Side-chain replacements in a nanobody against a bacterial Spo0A C-terminal domain protein

The binder covered a largely helical surface of the target, a bacterial sporulation initiation factor Spo0A C-terminal domain-containing protein, where aliphatic and aromatic side chains lay among polar residues and short loops. All structures and binding changes reported here were computed for each variant, and none was measured.

Target sequence: MKMEKILKKVARANGVTVKEVETEIQAAINEAWNNPPDDAAAVYQRKVPCMGEIPTPDEFIRFMANEIRINNQI

Starting nanobody sequence: QVQLQESGGGLVQPGGSLRLSCAASGRTGVVLLMGWFRQAPGKGREFVASISIINDGTDYTDSVKGRFTISRDNAKNTMYLQMNNLKPEDTATYYCARASPGALLFTEAGVAHWGQGTQVTVSS

Residues are numbered sequentially along each chain, not by an antibody scheme. In the starting binder, CDR1 lay against target Val10, Val21, Glu24 and Ile25. CDR2 reached target Met64 and Ala65, and its Asp56 formed a salt bridge with target Lys9. CDR3 met a patch containing target Trp33, Tyr44, Phe60 and Phe63. Each variant was made from the incumbent, the best design up to that point, and compared with it.

1. L33I+I51M+P101D+L104Y. Binder Leu33 had touched target Met64, Pro101 target Ala28, and Leu104 the aromatic patch; Ile51 had no lasting contact. Of the two designs, the incumbent was by far the better predicted binder. The variant could not be placed reliably on the target. A charge at 101 or a bulky phenol at 104 may have suited these nonpolar sites poorly.

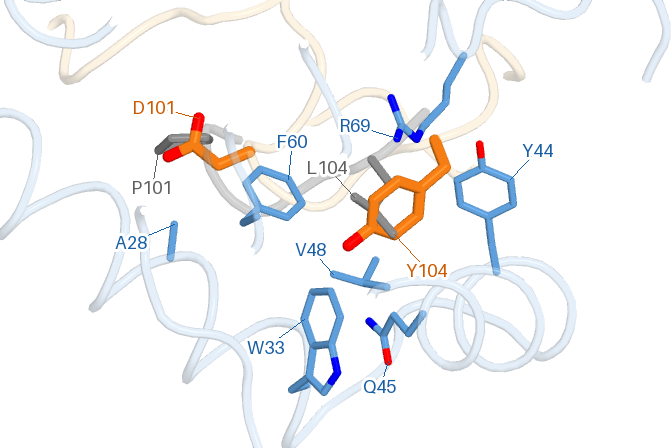
L104Y and P101D near target Ala28, Trp33, Tyr44 and Phe60, with old side chains gray, new ones orange and target residues blue. Throughout, dashed lines are the polar contacts of just the one model drawn; a bond that most other predictions lack is treated as absent in the text.

2. I53L+I54V+G102A+A109S. Binder Ile53 had contacted target Lys9, Val10 and Ala13, and Ile54 target Met64 and Ala65; Gly102 and Ala109 only grazed the surface. The replacements raised predicted affinity, and the variant became the incumbent. Leu53 kept only its backbone hydrogen bond to target Lys9, while Val54 added target Ile61. Ala102 settled against target Ala28 and Ile29, and Ser109 hydrogen-bonded to target Asp38. The added methyl and hydroxyl plausibly made use of nearby partners, although neither was tested alone.

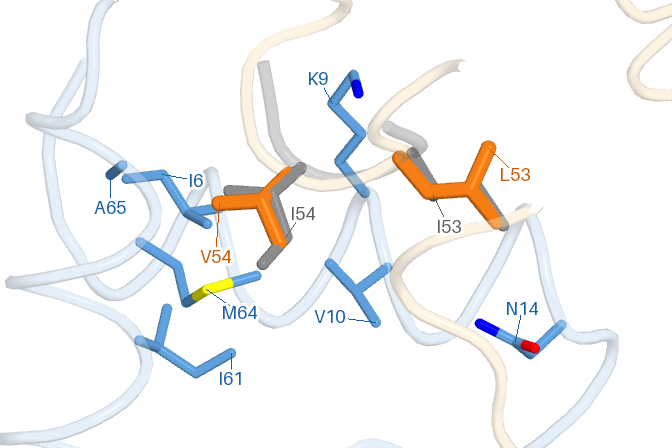
I54V and I53L beside target Lys9, Val10, Ile61 and Met64.

3. L53V+V54I+N55G+A102G. Binder Leu53, Val54 and Ala102 held the contacts just described, and Asn55 hydrogen-bonded to the backbone of target Met64 and Glu67. This combination made for a worse predicted binder. Val53 reached target Val10 and Ile54 traded target Ile61 for Ile68, but both glycines merely skimmed the surface. Losing the amide and the methyl probably outweighed any new packing.

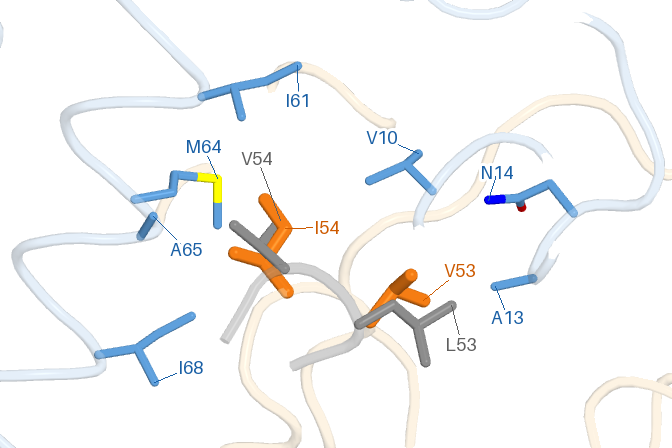
V54I and L53V with target Val10, Ile61, Met64 and Ile68.

4. G29L+L105K+F106Y+T107K. Binder Leu105 had rested on target Ala40 and Tyr44, while the other three made only glancing contact. The predicted verdict was much weaker binding. Lys105 retained target Tyr44 alone, Leu29 remained peripheral, and Tyr106 and Lys107 found no stable partner. Exchanging a packed leucine for a charge may have contributed, but the modest contact changes did not explain so large a decline.

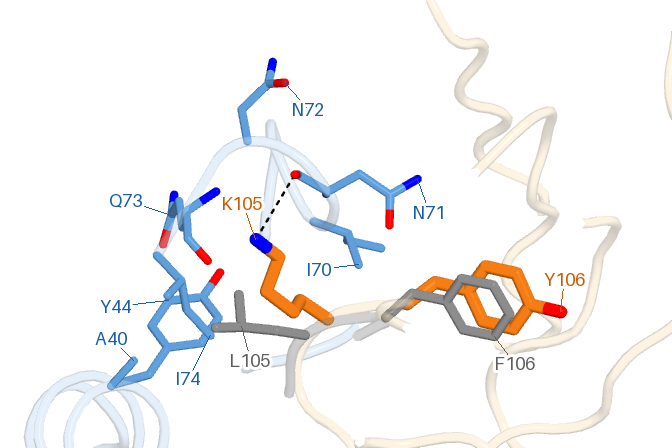
L105K and F106Y near target Ala40, Tyr44 and Asn72.

5. L33Y+D59E+P101I+S109V. Binder Leu33 had touched target Met64 and Ile70, Asp59 target Asn71, and Pro101 target Ile25 and Ala28; Ser109 bonded to target Asp38. With these replacements, predicted binding became far worse. No dependable complex emerged. Valine lacks serine's hydrogen-bonding hydroxyl, and removing proline may have loosened CDR3, but the effects could not be separated.

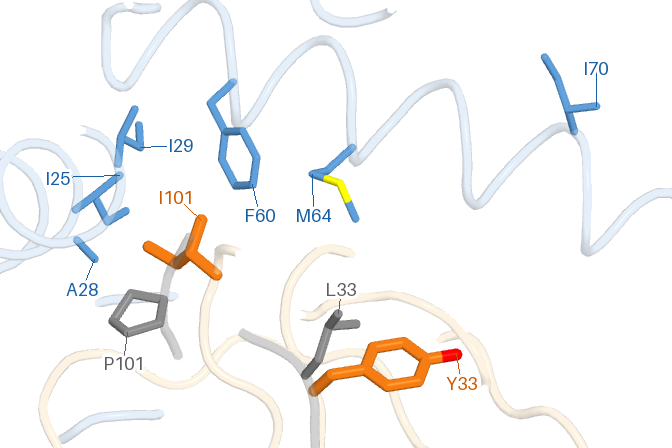
P101I and L33Y with target Ile25, Ala28, Met64 and Ile70.

6. N55D+T107I. Binder Asn55 had bonded to the backbone of target Met64 and Glu67, whereas Thr107 only brushed target Asp38 and Asn72. Between incumbent and variant, the prediction strongly favored the incumbent. The variant's position on the target was uncertain. Asparagine can donate hydrogen bonds to backbone carbonyls and charged aspartate cannot, which made position 55 the likelier cause.

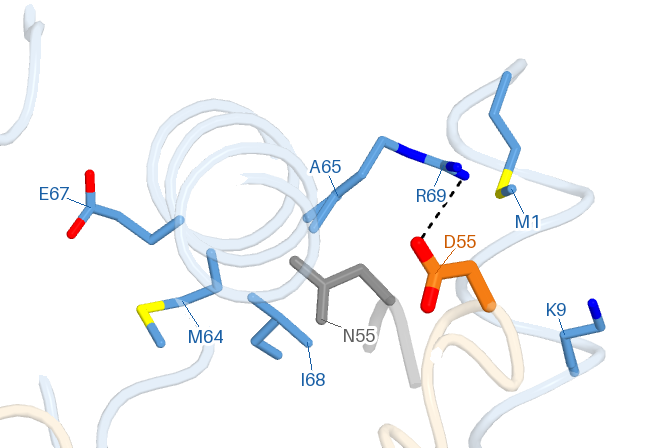
N55D beside target Met64, Ala65 and Glu67.

7. L33I+M34T. Binder Leu33 had lain against target Met64 and Ile70, and Met34 had no consistent contact. The pair left predicted affinity about the same, and the incumbent was retained. Ile33 kept both partners, Thr34 stayed out of the interface, and binder Leu53 picked up target Ala13. Position 33 apparently accepted either isomer, suggesting that L33I was not the main problem in the first variant.

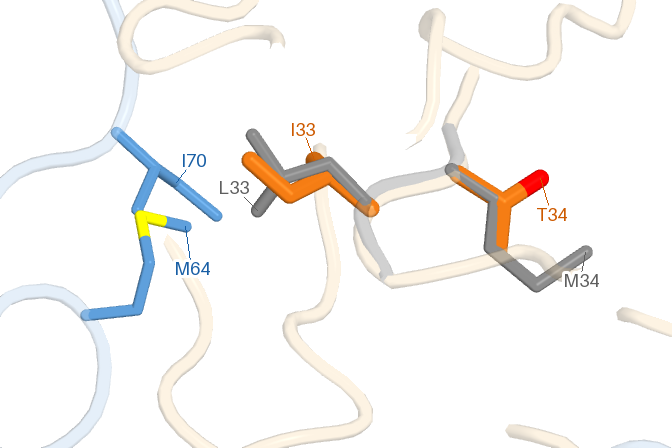
L33I and M34T with target Met64 and Ile70.

8. T28S+L53W+A102Y+L105Q. Binder Thr28 had grazed target Asn14, and Leu53 bonded through its backbone to target Lys9. Ala102 sat on target Ala28 and Ile29, and Leu105 on target Ala40 and Tyr44. The result was a far poorer predicted binder, with no trustworthy binding geometry. Tyrosine may have been too large for the space alanine occupied, though the tryptophan or glutamine could also have been responsible.

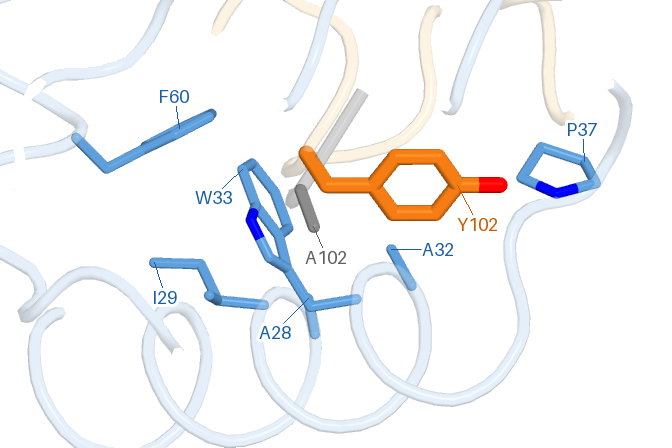
A102Y near target Ala28, Ile29, Ala32 and Trp33.

9. V54I+N55L+A102S+F106V. Binder Val54 had touched target Ile61, Met64 and Ala65, Asn55 the adjoining target backbone, and Ala102 target Ala28 and Ile29; Phe106 was marginal. The computed verdict was sharply worsened binding, and contacts could not be assigned. Leucine cannot supply the amide's hydrogen bonds, a possible cause shared with the glycine and aspartate variants at 55.

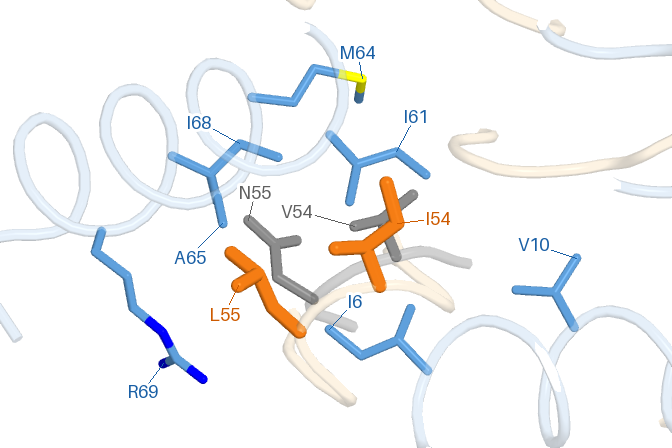
V54I and N55L beside target Ile61, Met64, Ala65 and Ile68.

10. T28Q+G57S+L104I+G110N. Binder Leu104 had contacted target Trp33, Tyr44, Gln45, Val48, Phe60, Phe63 and Met64; the other three touched little or nothing. Here predicted binding improved, and the variant became the incumbent. Ile104 kept target Tyr44, Gln45, Phe60 and Phe63 and gained a backbone hydrogen bond to target Arg69. Ser57 and Asn110 made light contact, and Gln28 none that persisted. Binder Leu33, Asn55 and Asp59 gained contacts with target Arg69, Ala65 and Ile70, respectively. Closer engagement of the target's C-terminal segment may explain the gain, which could not be assigned to one replacement.

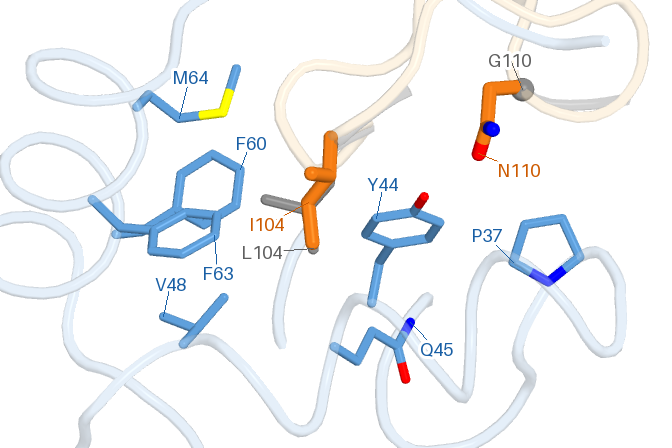
L104I and G110N with target Pro37, Tyr44, Phe60 and Phe63.

11. N55D+T107S. Binder Asn55 now bonded to the backbone of target Met64, Ala65 and Glu67, while Thr107 scarcely reached target Asn72. Of the two designs, the incumbent was predicted to bind far better. Asp55 lost those bonds and only grazed target Arg69, Ser107 had no stable partner, and binder Asp59 lost contacts along target Arg69 to Asn71. A second decline with a different, milder change at 107 strengthened the inference that position 55 needed its amide.

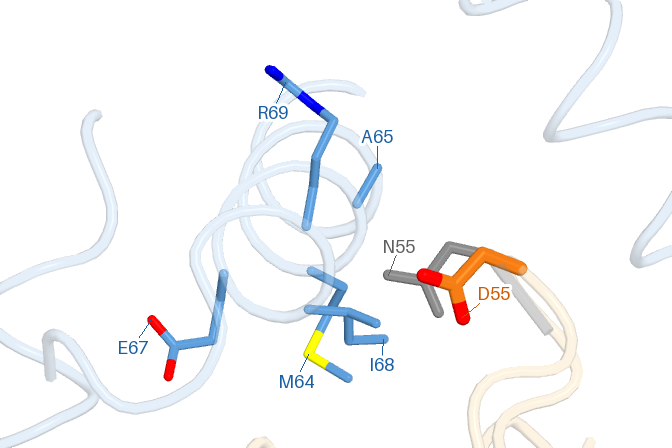
N55D near target Met64, Ala65, Glu67 and Arg69.

12. G29K+F106L. Binder Gly29 had brushed target Asn14 and Glu24, and Phe106 made a backbone hydrogen bond to target Asn72. The pair raised predicted affinity and was carried forward in the new incumbent. Both positions kept their contacts, while binder Leu105 gained target Arg69 and Asn72, and Leu33 lost target Met64. A smaller neighbor may have let Leu105 settle, or Lys29 may have been attracted to target Glu24; the contacts did not decide the matter.

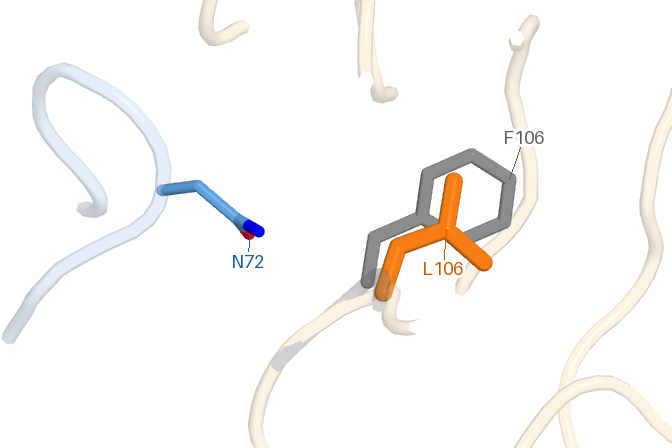
F106L beside target Asn72.

13. V31Q+D59F+A103W+L105W. Binder Val31 had bonded through its backbone to target Asn14, and Ala103 skimmed target Phe60 and Met64. Asp59 engaged target Arg69 through Asn72, and Leu105 target Tyr44, Arg69, Asn72 and Gln73. The set made for a much worse predicted binder. Gln31 kept the bond and Trp103 reached target Pro37, Ala41 and Tyr44, but Phe59 and Trp105 largely disengaged. The new aromatic packing apparently could not offset releasing the target's C-terminal segment.

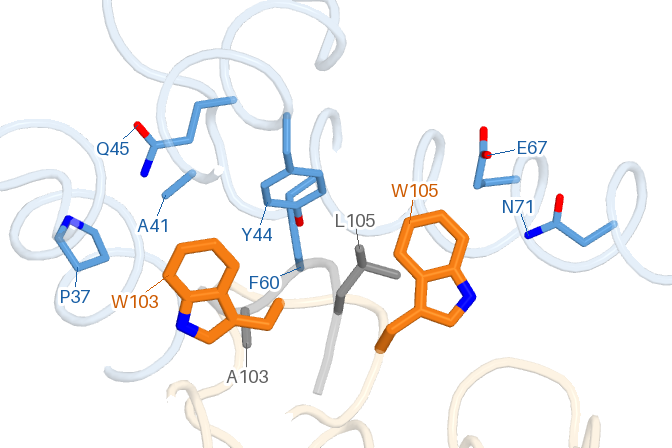
L105W and A103W with target Pro37, Ala41 and Tyr44.

14. V31I+L32Q+A102L+S109V. Binder Leu32 had nestled among target Val10, Ile25 and Phe60, and Ala102 against target Ala28 and Ile29. Val31 and Ser109 bonded to target Asn14 and Asp38, respectively. The verdict was a large loss of predicted binding, and no reliable arrangement was found. A polar amide in a hydrophobic site, crowding at 102 and the missing hydroxyl were all plausible causes.

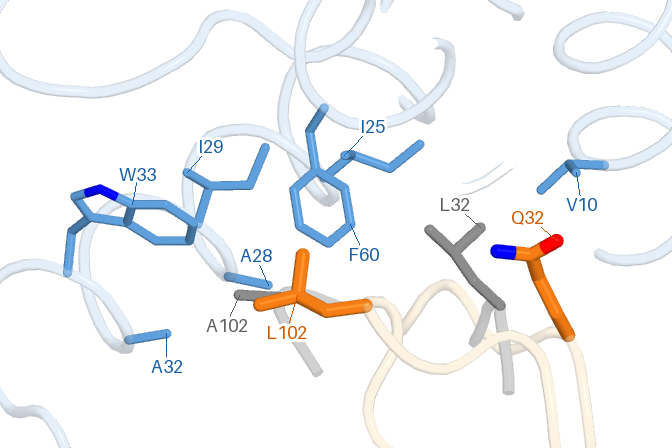
A102L and L32Q near target Val10, Ile25, Ala28 and Phe60.

15. V30H+L32F+S52L+L53W. Binder Val30 had touched target Val21 and Glu24, Leu32 the same hydrophobic site, and Leu53 target Lys9 and Ala13; Ser52 grazed target Arg69. With this set, modelled binding fell steeply. The complex was too uncertain to interpret, but all four side chains grew and may have kept CDR1 and CDR2 from seating.

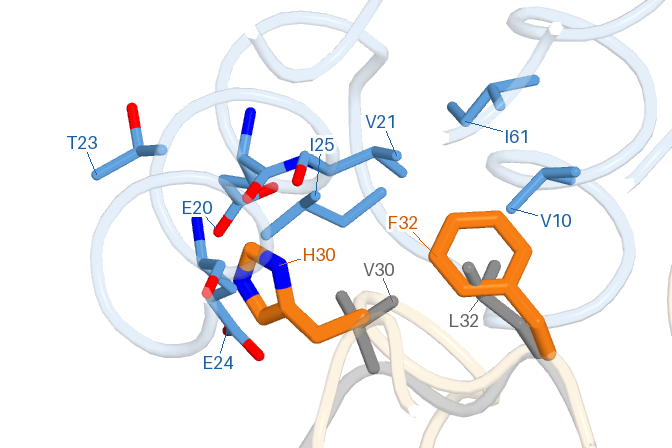
V30H and L32F, overlaid on the earlier design's pose, with target Val10, Val21, Glu24 and Ile25.

16. V54I+A102I+L105D+S109L. Binder Val54 had contacted target Ile61, Met64 and Ala65, Ala102 target Ala28 and Ile29, Leu105 target Tyr44 and the C-terminal segment, and Ser109 target Asp38. The better predicted binder, by a wide margin, was the incumbent. Ile54 kept its partners and Ile102 exchanged target Ile29 for Phe60, whereas Asp105 and Leu109 made no sustained contact. A charge at a packing position and a hydrocarbon at a hydrogen-bonding one were likely liabilities.

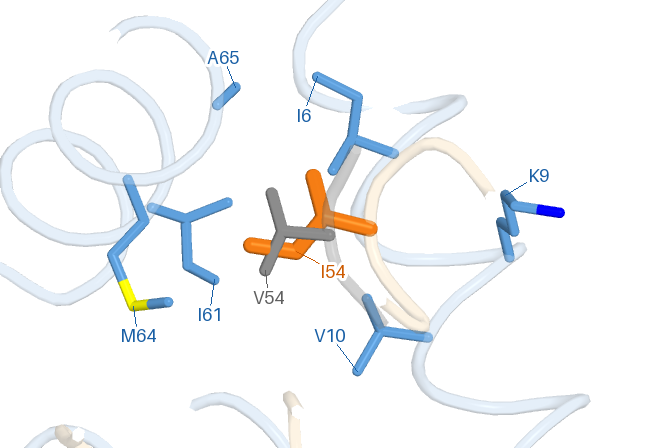
V54I beside target Ile61, Met64 and Ala65.

17. S52Q+D59Q+P101Y+S109M. Binder Ser52 had lightly touched target Arg69, Asp59 held target Arg69 through Asn72, Pro101 lay on target Ile25 and Ala28, and Ser109 bonded to target Asp38. The replacements greatly lowered predicted affinity and left the binding mode unresolved. Longer side chains may have disrupted the close polar contacts, and loss of proline may again have altered CDR3.

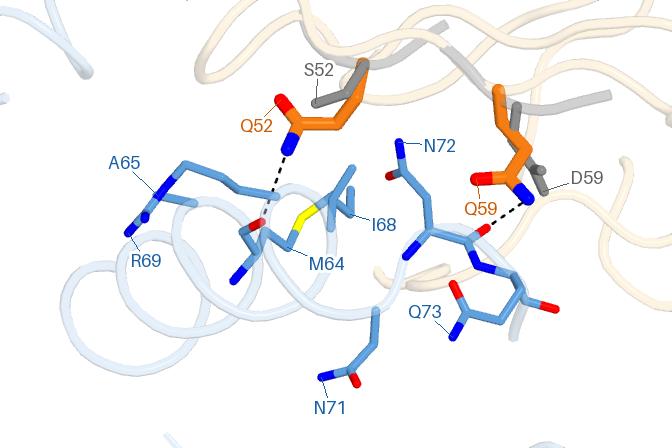
D59Q and S52Q near target Arg69, Asn71 and Asn72.

18. V30I+V54F+N55K+L105Y. Binder Val30 had contacted target Val21 and Glu24, Val54 and Asn55 the target stretch from Ile61 to Glu67, and Leu105 target Tyr44 and the C-terminal segment. Together the replacements made for a far weaker predicted binder. Ile30 and Phe54 packed more widely, but position 30 lost its backbone bond to target Glu24, and Tyr105 kept only target Tyr44. Lys55 gave up the bonds to the target backbone and lay near the like-charged target Arg69. Lost hydrogen bonds and repulsion probably outweighed the extra packing.

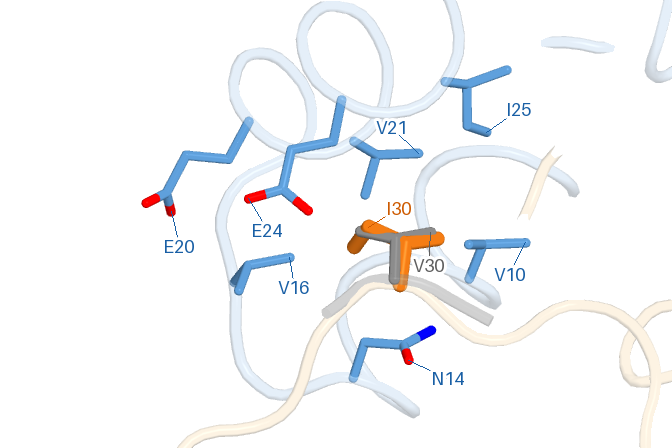
V30I with target Asn14, Val16, Val21, Glu24 and Ile25.

The best design overall was variant 12, which carried I53L+I54V+G102A+A109S, T28Q+G57S+L104I+G110N and G29K+F106L. It was predicted to bind far better than the starting nanobody, and its interface was modelled with confidence.

Final sequence: QVQLQESGGGLVQPGGSLRLSCAASGRQKVVLLMGWFRQAPGKGREFVASISLVNDSTDYTDSVKGRFTISRDNAKNTMYLQMNNLKPEDTATYYCARASPAAILLTESNVAHWGQGTQVTVSS

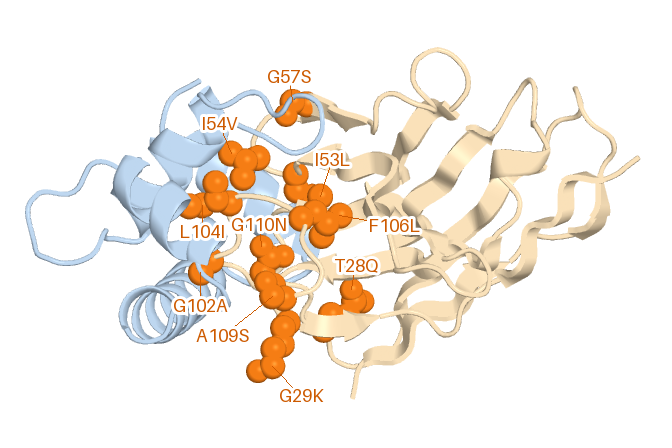
The whole final complex, with the target pale blue, the binder pale orange and side chains that differ from the start as orange spheres.

On the target's helices, the predictions favored small or medium aliphatic side chains. Binder Val30 covered target Val21, Leu32 sat among target Val10, Ile25 and Phe60, and Val54 met target Ile61, Met64 and Ala65. Binder Pro101 and Ala102 fitted around target Ala28, Ile104 occupied the aromatic patch, and Leu105 linked target Tyr44 with the C-terminal segment.

Around this core, the predictions favored short polar side chains: binder Asn55 for the backbone of target Met64, Ala65 and Glu67, Asp59 for that of target Asn71 and Asn72, and Ser109 for target Asp38. Binder Asp56 paired with target Lys9, and framework Phe47 and Asp62 met target Asn72 and Asn71, although these three were never varied. Backbone hydrogen bonds from binder positions 30, 31, 53, 104 and 106 completed the interface.

The predictions disfavored variants that removed the amide at 55, the proline at 101 or the hydroxyl at 109, placed a bulky residue at 102, or put a charged, polar or aromatic one at 105. Every variant that introduced a new aromatic side chain was predicted to bind far worse, even where that residue gained contacts. Because replacements always came in groups, these preferences remain inferences, but they pointed toward compact hydrophobic packing that leaves the surrounding hydrogen bonds intact.